# Replacements in a nanobody against the putative toxin RelG

The nanobody in this tutorial covers a surface of the putative toxin RelG, from Desulfobacteraceae, where strands meet helices. Aromatic and aliphatic side chains lie between the target's N-terminal strand and its neighbouring helices, while the strand side carries several charged residues.

Target sequence: MYRVSFTPVAAEMFHSLHPDIRKEIKAATKELYNNPWLGKHLEDCLASFYSLRVKRYRIIYKVDNEKRIVVVCAIGHRRDVYDVASELL

Starting nanobody sequence: QVQLVESGGGLVQPGGSLRLSCAASGITSYLVDAGWYRQAPGKQRELVARSGMDWMEDYADSVKGRFTISRDNDKSTVYLQMNSLKPEDTAVYYCNIVHYDRGSRRLEESWGQGTQVTVSS

The two are predicted to dock like this:
């Protein structure tokens, strides 16, 4: 089982979400405890990230296999997901 | 170089309380995850509590409802509030922190030296 954590930026993004979406994001991040590979592995310059779909939102995260930890780096609307991930580089 | 200093351990009667503190210094970026582990004589080190986010707290079954992990990110300090202590909680408690190291651009894990908690029957 992997540990799941948030960067400070991701935590702020989470707290700014509407309560209904926060509930869905919580459920999705709990699934990452058991399977960090549920998200889609991004390509090209974003290859260090995974993207997990939650309705119209995406959870952008990295996986550190050595420490068995998932780090949620951002939560963004699907329309903005690549811009959000690019700013994390 | 990151250094962790635990404090707050000691001898306490069953049913008592202790608050452990872990002060981190030398963090170059941000704290990603923090936790407490414990090791009793003759046993393996085990997870007690970890915190990434409010709902991302993970507790050992044996301490749920009695122990509470918390963080003060401004002070880079992690706490463990331990209530309703039992003799079975007797162990050395170790602080563990995962942080992002800006220089290496990697997650780095650091351990404290431990603080003794003894619950006398």
């Amino acid at each position: 089982m992997y540990r799941v954590s948030f960067t400070p930026v991701a935590a702020e993004m989470f707290h700014s979400l509407h309560p209904d979406i926060r509930k869905e994001i919580k459920a999705a991040t709990k699934e990452l405890y058991n399977n960090p590979w549920l998200g889609k592995h991004l390509e090209d310059c974003l290859a260090s990230f995974y993207s997990l779909r939650v309705k119209r939102y995406r959870i952008i995260y990295k996986v550190d296999n050595e420490k068995r930890i998932v780090v949620v780096c951002a939560i963004g609307h699907r329309r903005d997901v690549y811009d959000v991930a690019s700013e994390l580089l | 170089q990151v250094q962790l200093v635990e404090s707050g351990g000691g001898l306490v009667q069953p049913g008592g309380s202790l608050r452990l503190s872990c002060a981190a210094s030398g963090i170059t970026s941000y704290l990603v995850d923090a936790g407490w582990y414990r090791q009793a004589p003759g046993k393996q080190r085990e997870l007690v509590a970890r915190s990434g986010m409010d709902w991302m707290e993970d507790y050992a079954d044996s301490v749920k409802g009695r122990f509470t992990i918390s963080r003060d990110n401004d002070k880079s300090t992690v706490y463990l509030q331990m209530n309703s202590l039992k003799p079975e909680d007797t162990a050395v408690y170790y602080c563990n922190i995962v942080h992002y190291d800006r220089g290496s651009r990697r997650l780095e894990e650091s351990w404290g030296q431990g603080t003794q908690v003894t619950v006398s029957s």

All structures and binding outcomes here are computed, and none has been measured. Each mutant is made from and compared with the parent sequence, meaning the best design so far. Numbering is sequential along each chain and follows no antibody scheme.

## Y30→R

With Y30→R in CDR1, the mutant ranks lower. The tyrosine rests against target T7 and P8, whereas the arginine mutant cannot be placed reliably. Aromatic rings stack well on proline, which a flexible, charged side chain may do less well.

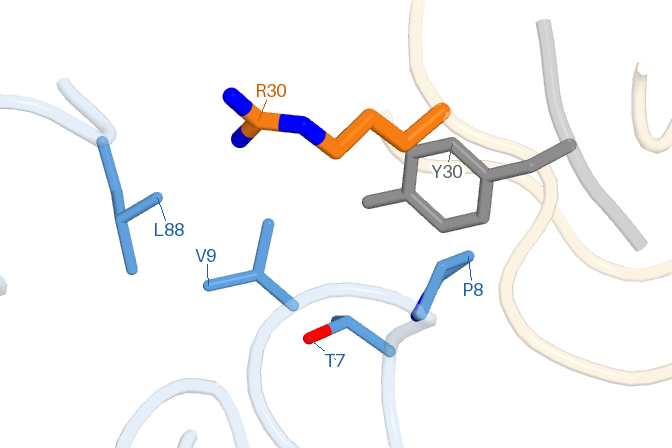
Y30→R near target T7, P8, V9 and L88, with the old side chain in gray, the new one in orange and target residues in blue. These views use one predicted model apiece and draw its polar contacts as dashes; the text counts only contacts that most of the models share.

## D33→Y and R106→K

Pairing D33→Y in CDR1 with R106→K in CDR3 makes the modelled interface deteriorate sharply. In the parent sequence, binder D33 forms a salt bridge with target R3 and touches I69, while binder R106 pairs with target E66 near K67. The mutant has no dependable pose. Lysine keeps its position's charge and tyrosine does not, so D33→Y is the likelier cause, though the two are not separated.

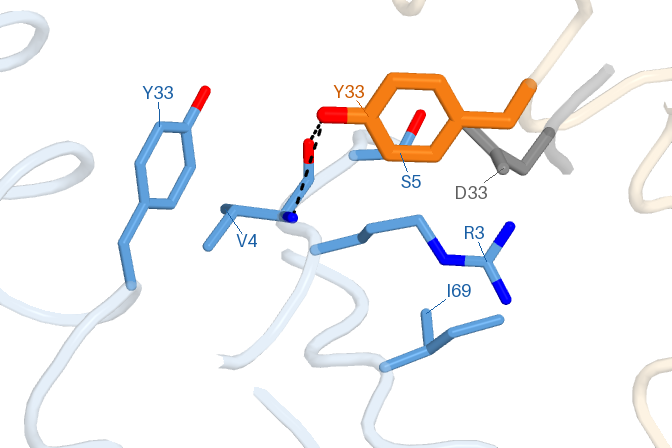
Binder D33→Y beside target R3, S5 and I69.

## M56→G

The CDR2 replacement M56→G ranks far lower. Methionine lies against target V4, F6 and T29, spanning strand and helix. Glycine has no side chain to fill this largely nonpolar space, which may be why the binder's placement becomes uncertain.

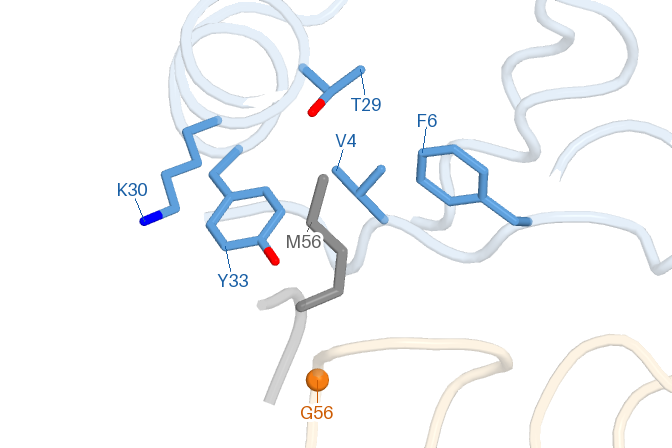
M56→G among target V4, F6, T29, K30 and Y33.

## Y30→R and M56→G

Together, Y30→R and M56→G rank far lower than the parent sequence. The side chains that meet target P8 and F6 are both replaced, and no reliable complex emerges. Each replacement also ranks lower alone, and neither rescues the other.

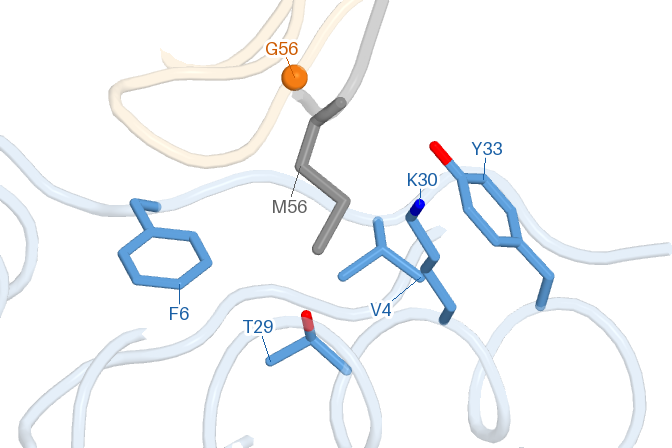
M56→G near target V4, F6 and T29, with the mutant laid onto the earlier design's pose.

## M56→L and R105→N

With M56→L in CDR2 and R105→N in CDR3, the modelled interface improves greatly. Leucine keeps the contacts with target V4, F6 and T29, reaches K30 and Y33, and adds a backbone hydrogen bond with that tyrosine. Its branched, nonpolar shape plausibly fits better between strand and helix. Binder position 105 has no steady target contact before or after, which points toward the leucine without proving it responsible. Both replacements enter the parent sequence.

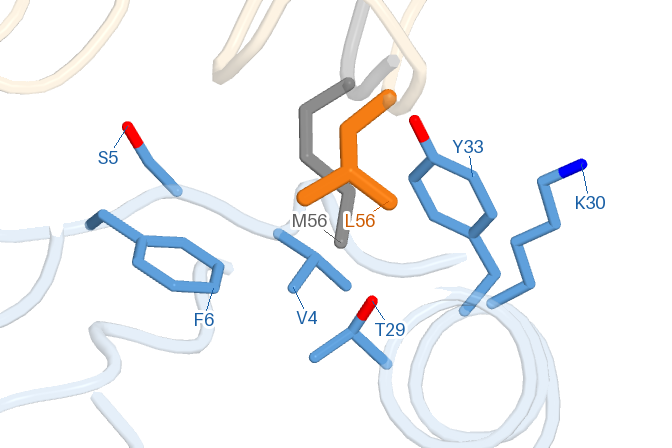
M56→L surrounded by target V4, F6, T29, K30 and Y33.

## D33→G

The D33→G mutant ranks far lower. Aspartate's salt bridge to target R3 and its contact with I69 disappear, leaving a glycine that only grazes R3 and S5. Binder Y37 gains a hydrogen bond to target R3 and binder L107 meets target V71, but these apparently cannot make up for the charge pair.

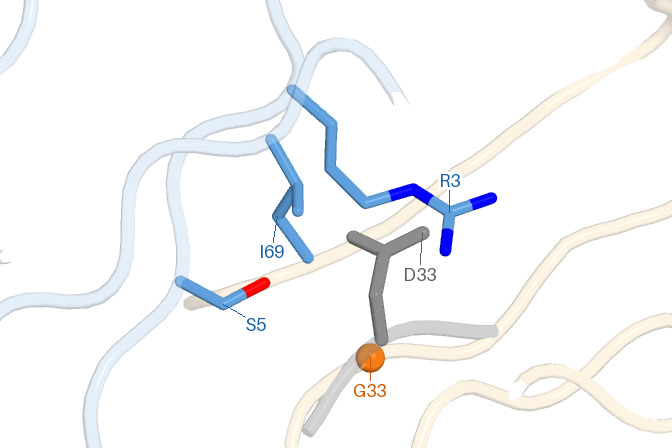
D33→G next to target R3, S5 and I69.

## R50→M and E108→Q

The modelled interface deteriorates when R50→M in CDR2 accompanies E108→Q in CDR3. Methionine still touches target R3 and removes the closeness of two positive charges, while glutamine loses a faint contact with target K67. Elsewhere, binder M53 reaches target F14, but binder D33 parts from target I69 and binder L56 from target T29 and K30. These packing losses may outweigh any relief of repulsion.

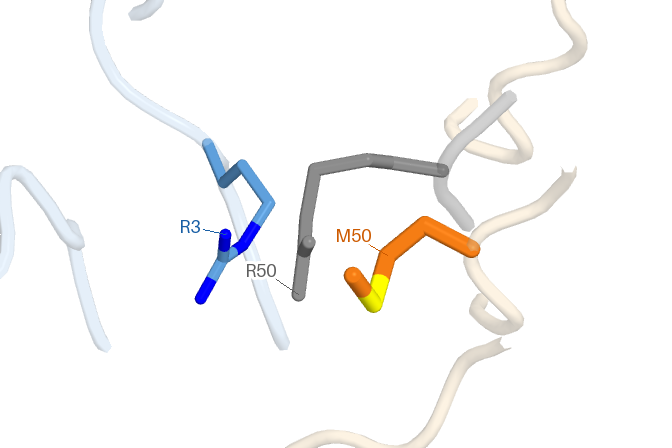
R50→M alongside target R3.

## W55→I

W55→I, in CDR2, ranks higher. Tryptophan contacts target F6, F14, K26 and K30 and hydrogen-bonds to T29. Isoleucine sits against target F6, A11 and F14, with a backbone hydrogen bond to K26.

Its neighbours adjust too. Binder R50 leaves the charge of target R3 and hydrogen-bonds to the V4 backbone, and binder M53 reaches target P8. Binder L56 gains target K26 but loses T29 and its hydrogen bond with Y33. The smaller side chain may let the whole loop settle more favorably, and it joins the parent sequence.

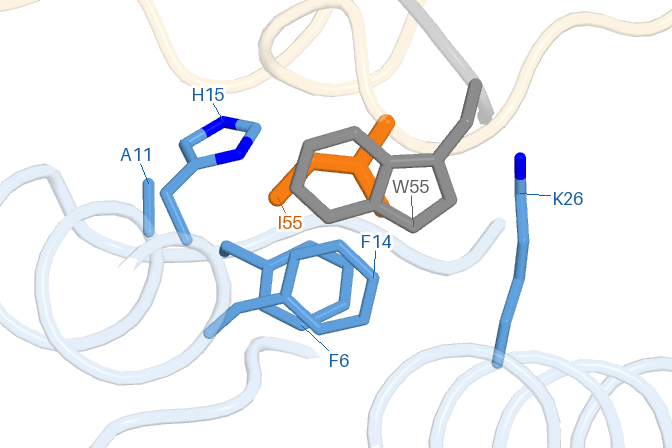
W55→I near target F6, A11, F14 and K26, with the old binder laid onto the new pose.

## M53→L and R102→Y

Combining M53→L in CDR2 with R102→Y in CDR3 gives a mutant that ranks far lower. Methionine covers target F6, P8 and A11, whereas leucine meets only T7 and P8, and binder L56 loses target Y33. Neither residue at binder position 102 engages the target steadily, so a poorer fit at 53 is the more plausible explanation.

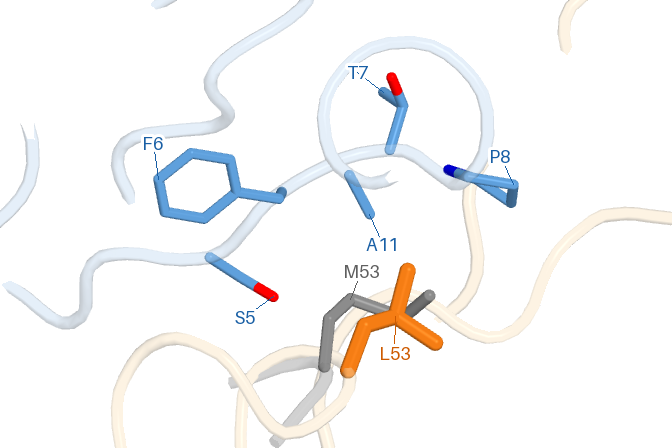
M53→L beside target F6, T7, P8 and A11.

## V98→L

After V98→L in CDR3, the modelled interface deteriorates markedly. Both side chains touch target I69, so the local contact does not explain the result. Farther away, binder R50 loses its hydrogen bond to target V4 and again approaches the charge of R3. Binder D58 stops packing against target Y33, and binder L107 loses its backbone hydrogen bond with target K67. The extra bulk may shift the binder as a whole.

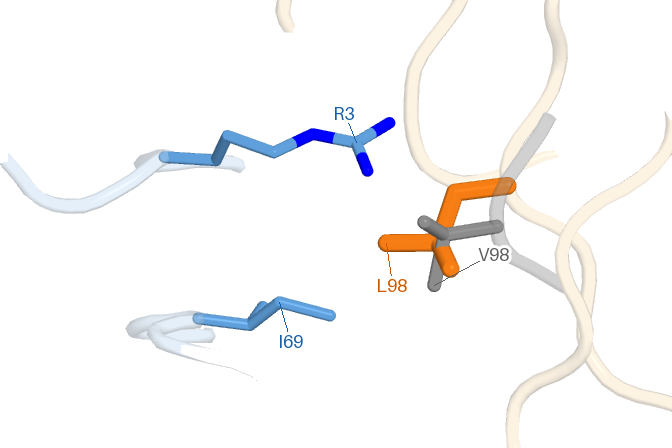
V98→L with target R3 and I69.

## L107→V

Shortening a CDR3 side chain through L107→V ranks far lower. Valine keeps leucine's contact and backbone hydrogen bond with target K67 and adds D64 and I69. Binder N105 gains a hydrogen bond to target K62, and binder V32 trades target V71 for F6. However, the salt bridge between binder D33 and target R3 breaks, a loss that may matter more than the added contacts.

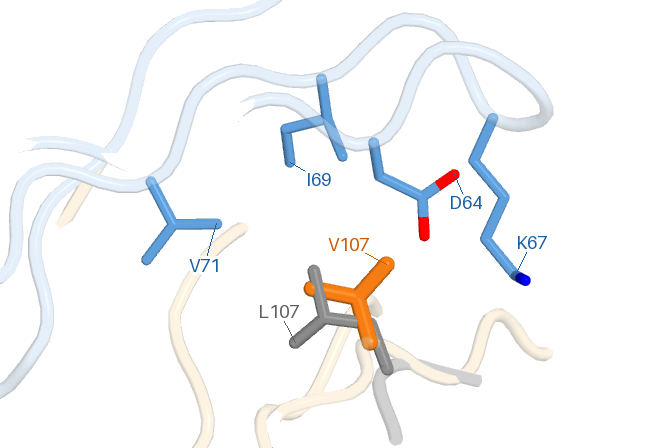
L107→V among target D64, K67, I69 and V71.

## I55→N and L107→M

A mutant carrying I55→N and L107→M ranks far lower, and its pose is unresolved. Asparagine puts a polar amide where isoleucine meets target F6, A11 and F14, while methionine alters the residue that holds target K67. Either could contribute.

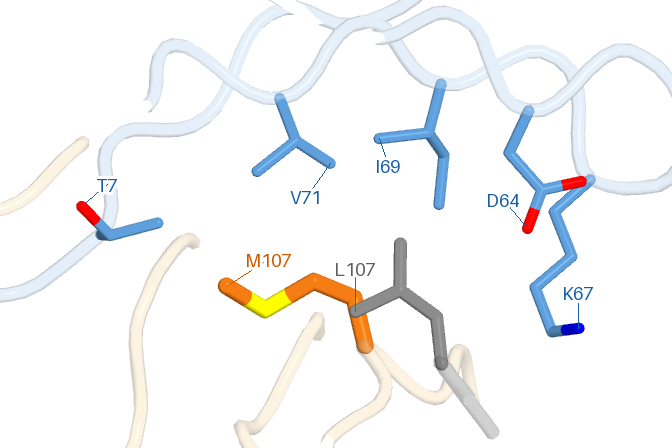
L107→M near target D64, K67, I69 and V71.

## R50→E

The charge reversal R50→E makes the modelled interface deteriorate severely. Glutamate might seem a natural partner for target R3, yet no trustworthy arrangement is found. Arginine lies along R3 and hydrogen-bonds to the target's V4 backbone. Glutamate is shorter, its side chain cannot donate such a bond, and it may crowd the binder acids already around R3.

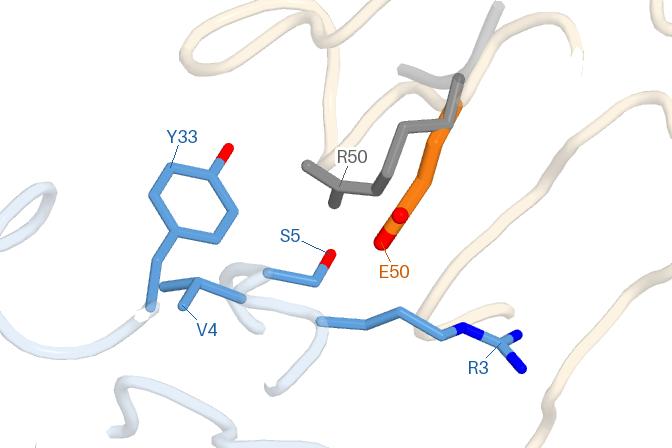
R50→E beside target R3, V4, S5 and Y33.

## I55→L

With I55→L, the mutant ranks far lower. Its placement is too uncertain to show what becomes of the contacts with target F6, A11 and F14. Leucine matches isoleucine in size but branches farther from the backbone, suggesting that shape matters here as well as hydrophobicity.

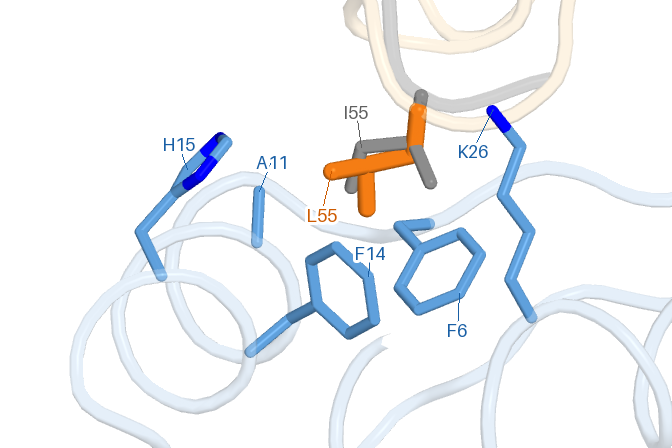
I55→L near target F6, A11, F14 and K26.

## E109→Y

E109→Y in CDR3 ranks lower. Glutamate forms a salt bridge with target R3 and leans against K67. Tyrosine keeps the K67 contact and hydrogen-bonds to that residue's backbone, while binder Y37 bonds to target R3 and binder L107 stops packing against target K67. The neutral hydrogen bonds probably compensate only partly for the lost charge pair.

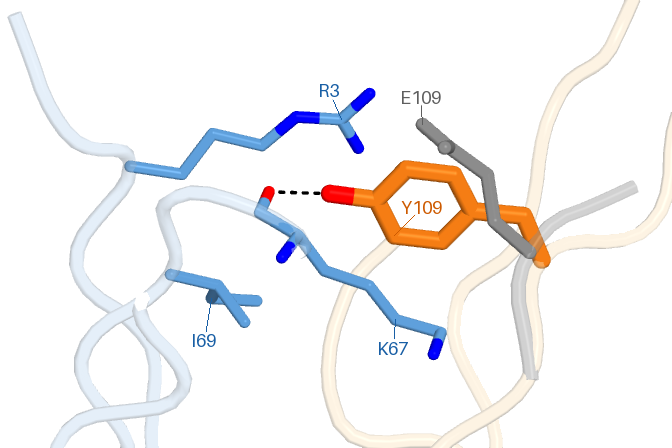
E109→Y with target R3, K67 and I69.

## Y30→R and G52→Q

When Y30→R is joined by G52→Q in CDR2, the modelled interface deteriorates greatly. The parent's tyrosine touches target P8, its glycine skims target V4, S5 and F6, and the mutant finds no convincing position. Glutamine may lack room against that strand, although Y30→R already ranks lower alone in an earlier parent sequence.

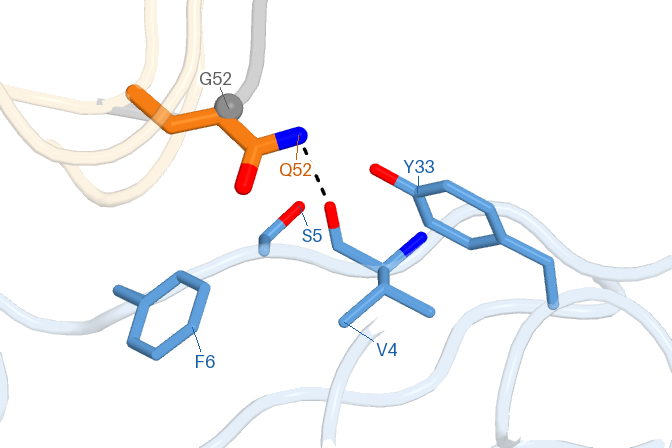
G52→Q beside target V4, S5, F6 and Y33.

## I55→D

The I55→D mutant ranks far lower and yields no reliable geometry. Aspartate would bring a charge to the nonpolar patch of target F6, A11 and F14, where shedding water is costly. Like leucine and asparagine, it also lacks isoleucine's branch next to the backbone.

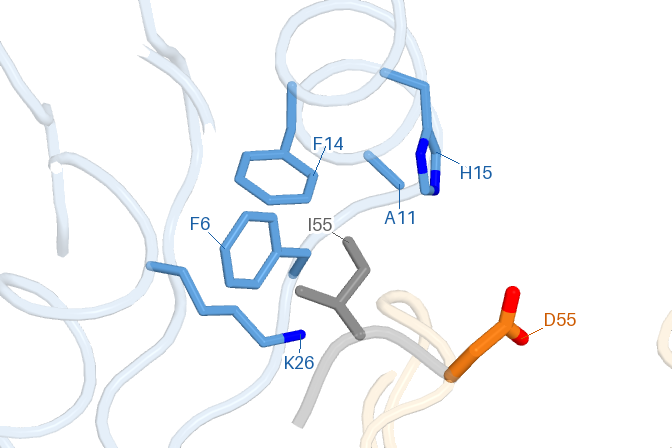
I55→D among target F6, A11, F14, H15 and K26.

## M53→L and D58→E

The CDR2 pair M53→L and D58→E ranks far lower. Leucine retains target F6 and P8 but exchanges A11 for T7. Glutamate still touches target Y33 but lacks aspartate's hydrogen bond, and binder L56 loses contact with that tyrosine. Both mutants containing M53→L lose target A11, which casts suspicion on this replacement, although it is never tested alone.

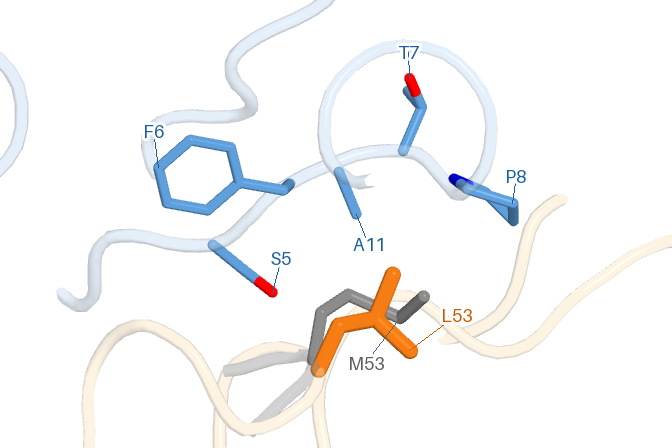
M53→L next to target F6, T7, P8 and A11.

## What this target wants from a binder

The best design carries W55→I, M56→L and R105→N. It ranks far higher than the start, and its interface is predicted with confidence.

Final nanobody sequence: QVQLVESGGGLVQPGGSLRLSCAASGITSYLVDAGWYRQAPGKQRELVARSGMDILEDYADSVKGRFTISRDNDKSTVYLQMNSLKPEDTAVYYCNIVHYDRGSNRLEESWGQGTQVTVSS

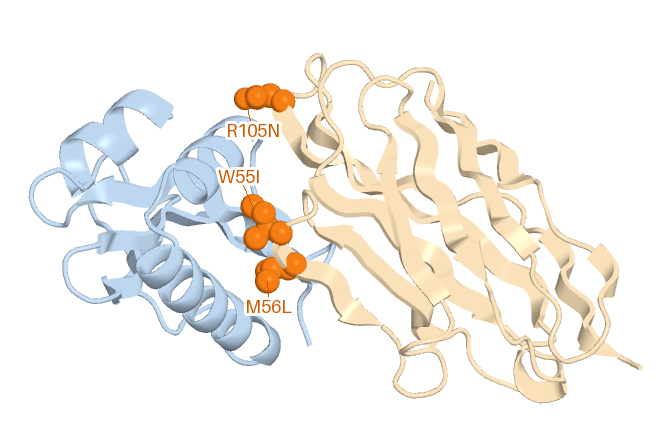
The whole final complex, with the target in pale blue, the binder in pale orange and the side chains that differ from the start as orange spheres.

The predictions favor closely fitted nonpolar side chains in CDR2 around target F6: methionine at binder position 53, isoleucine at 55 and leucine at 56. Around target R3 they favor the binder acids D33 and E109, supported by a hydrogen bond from binder N96, with binder R50 reaching the target's V4 backbone. The best design also keeps binder Y30 against target P8, binder D58 bonded to target Y33, and backbone hydrogen bonds linking binder V32 and L107 to target S5 and K67, respectively.

The predictions disfavor removing either acid, reversing the charge at binder position 50, placing arginine at 30, emptying position 56 or putting a charge at 55. Even conservative replacements call for care, since I55→L, V98→L and L107→V each rank far lower on their own.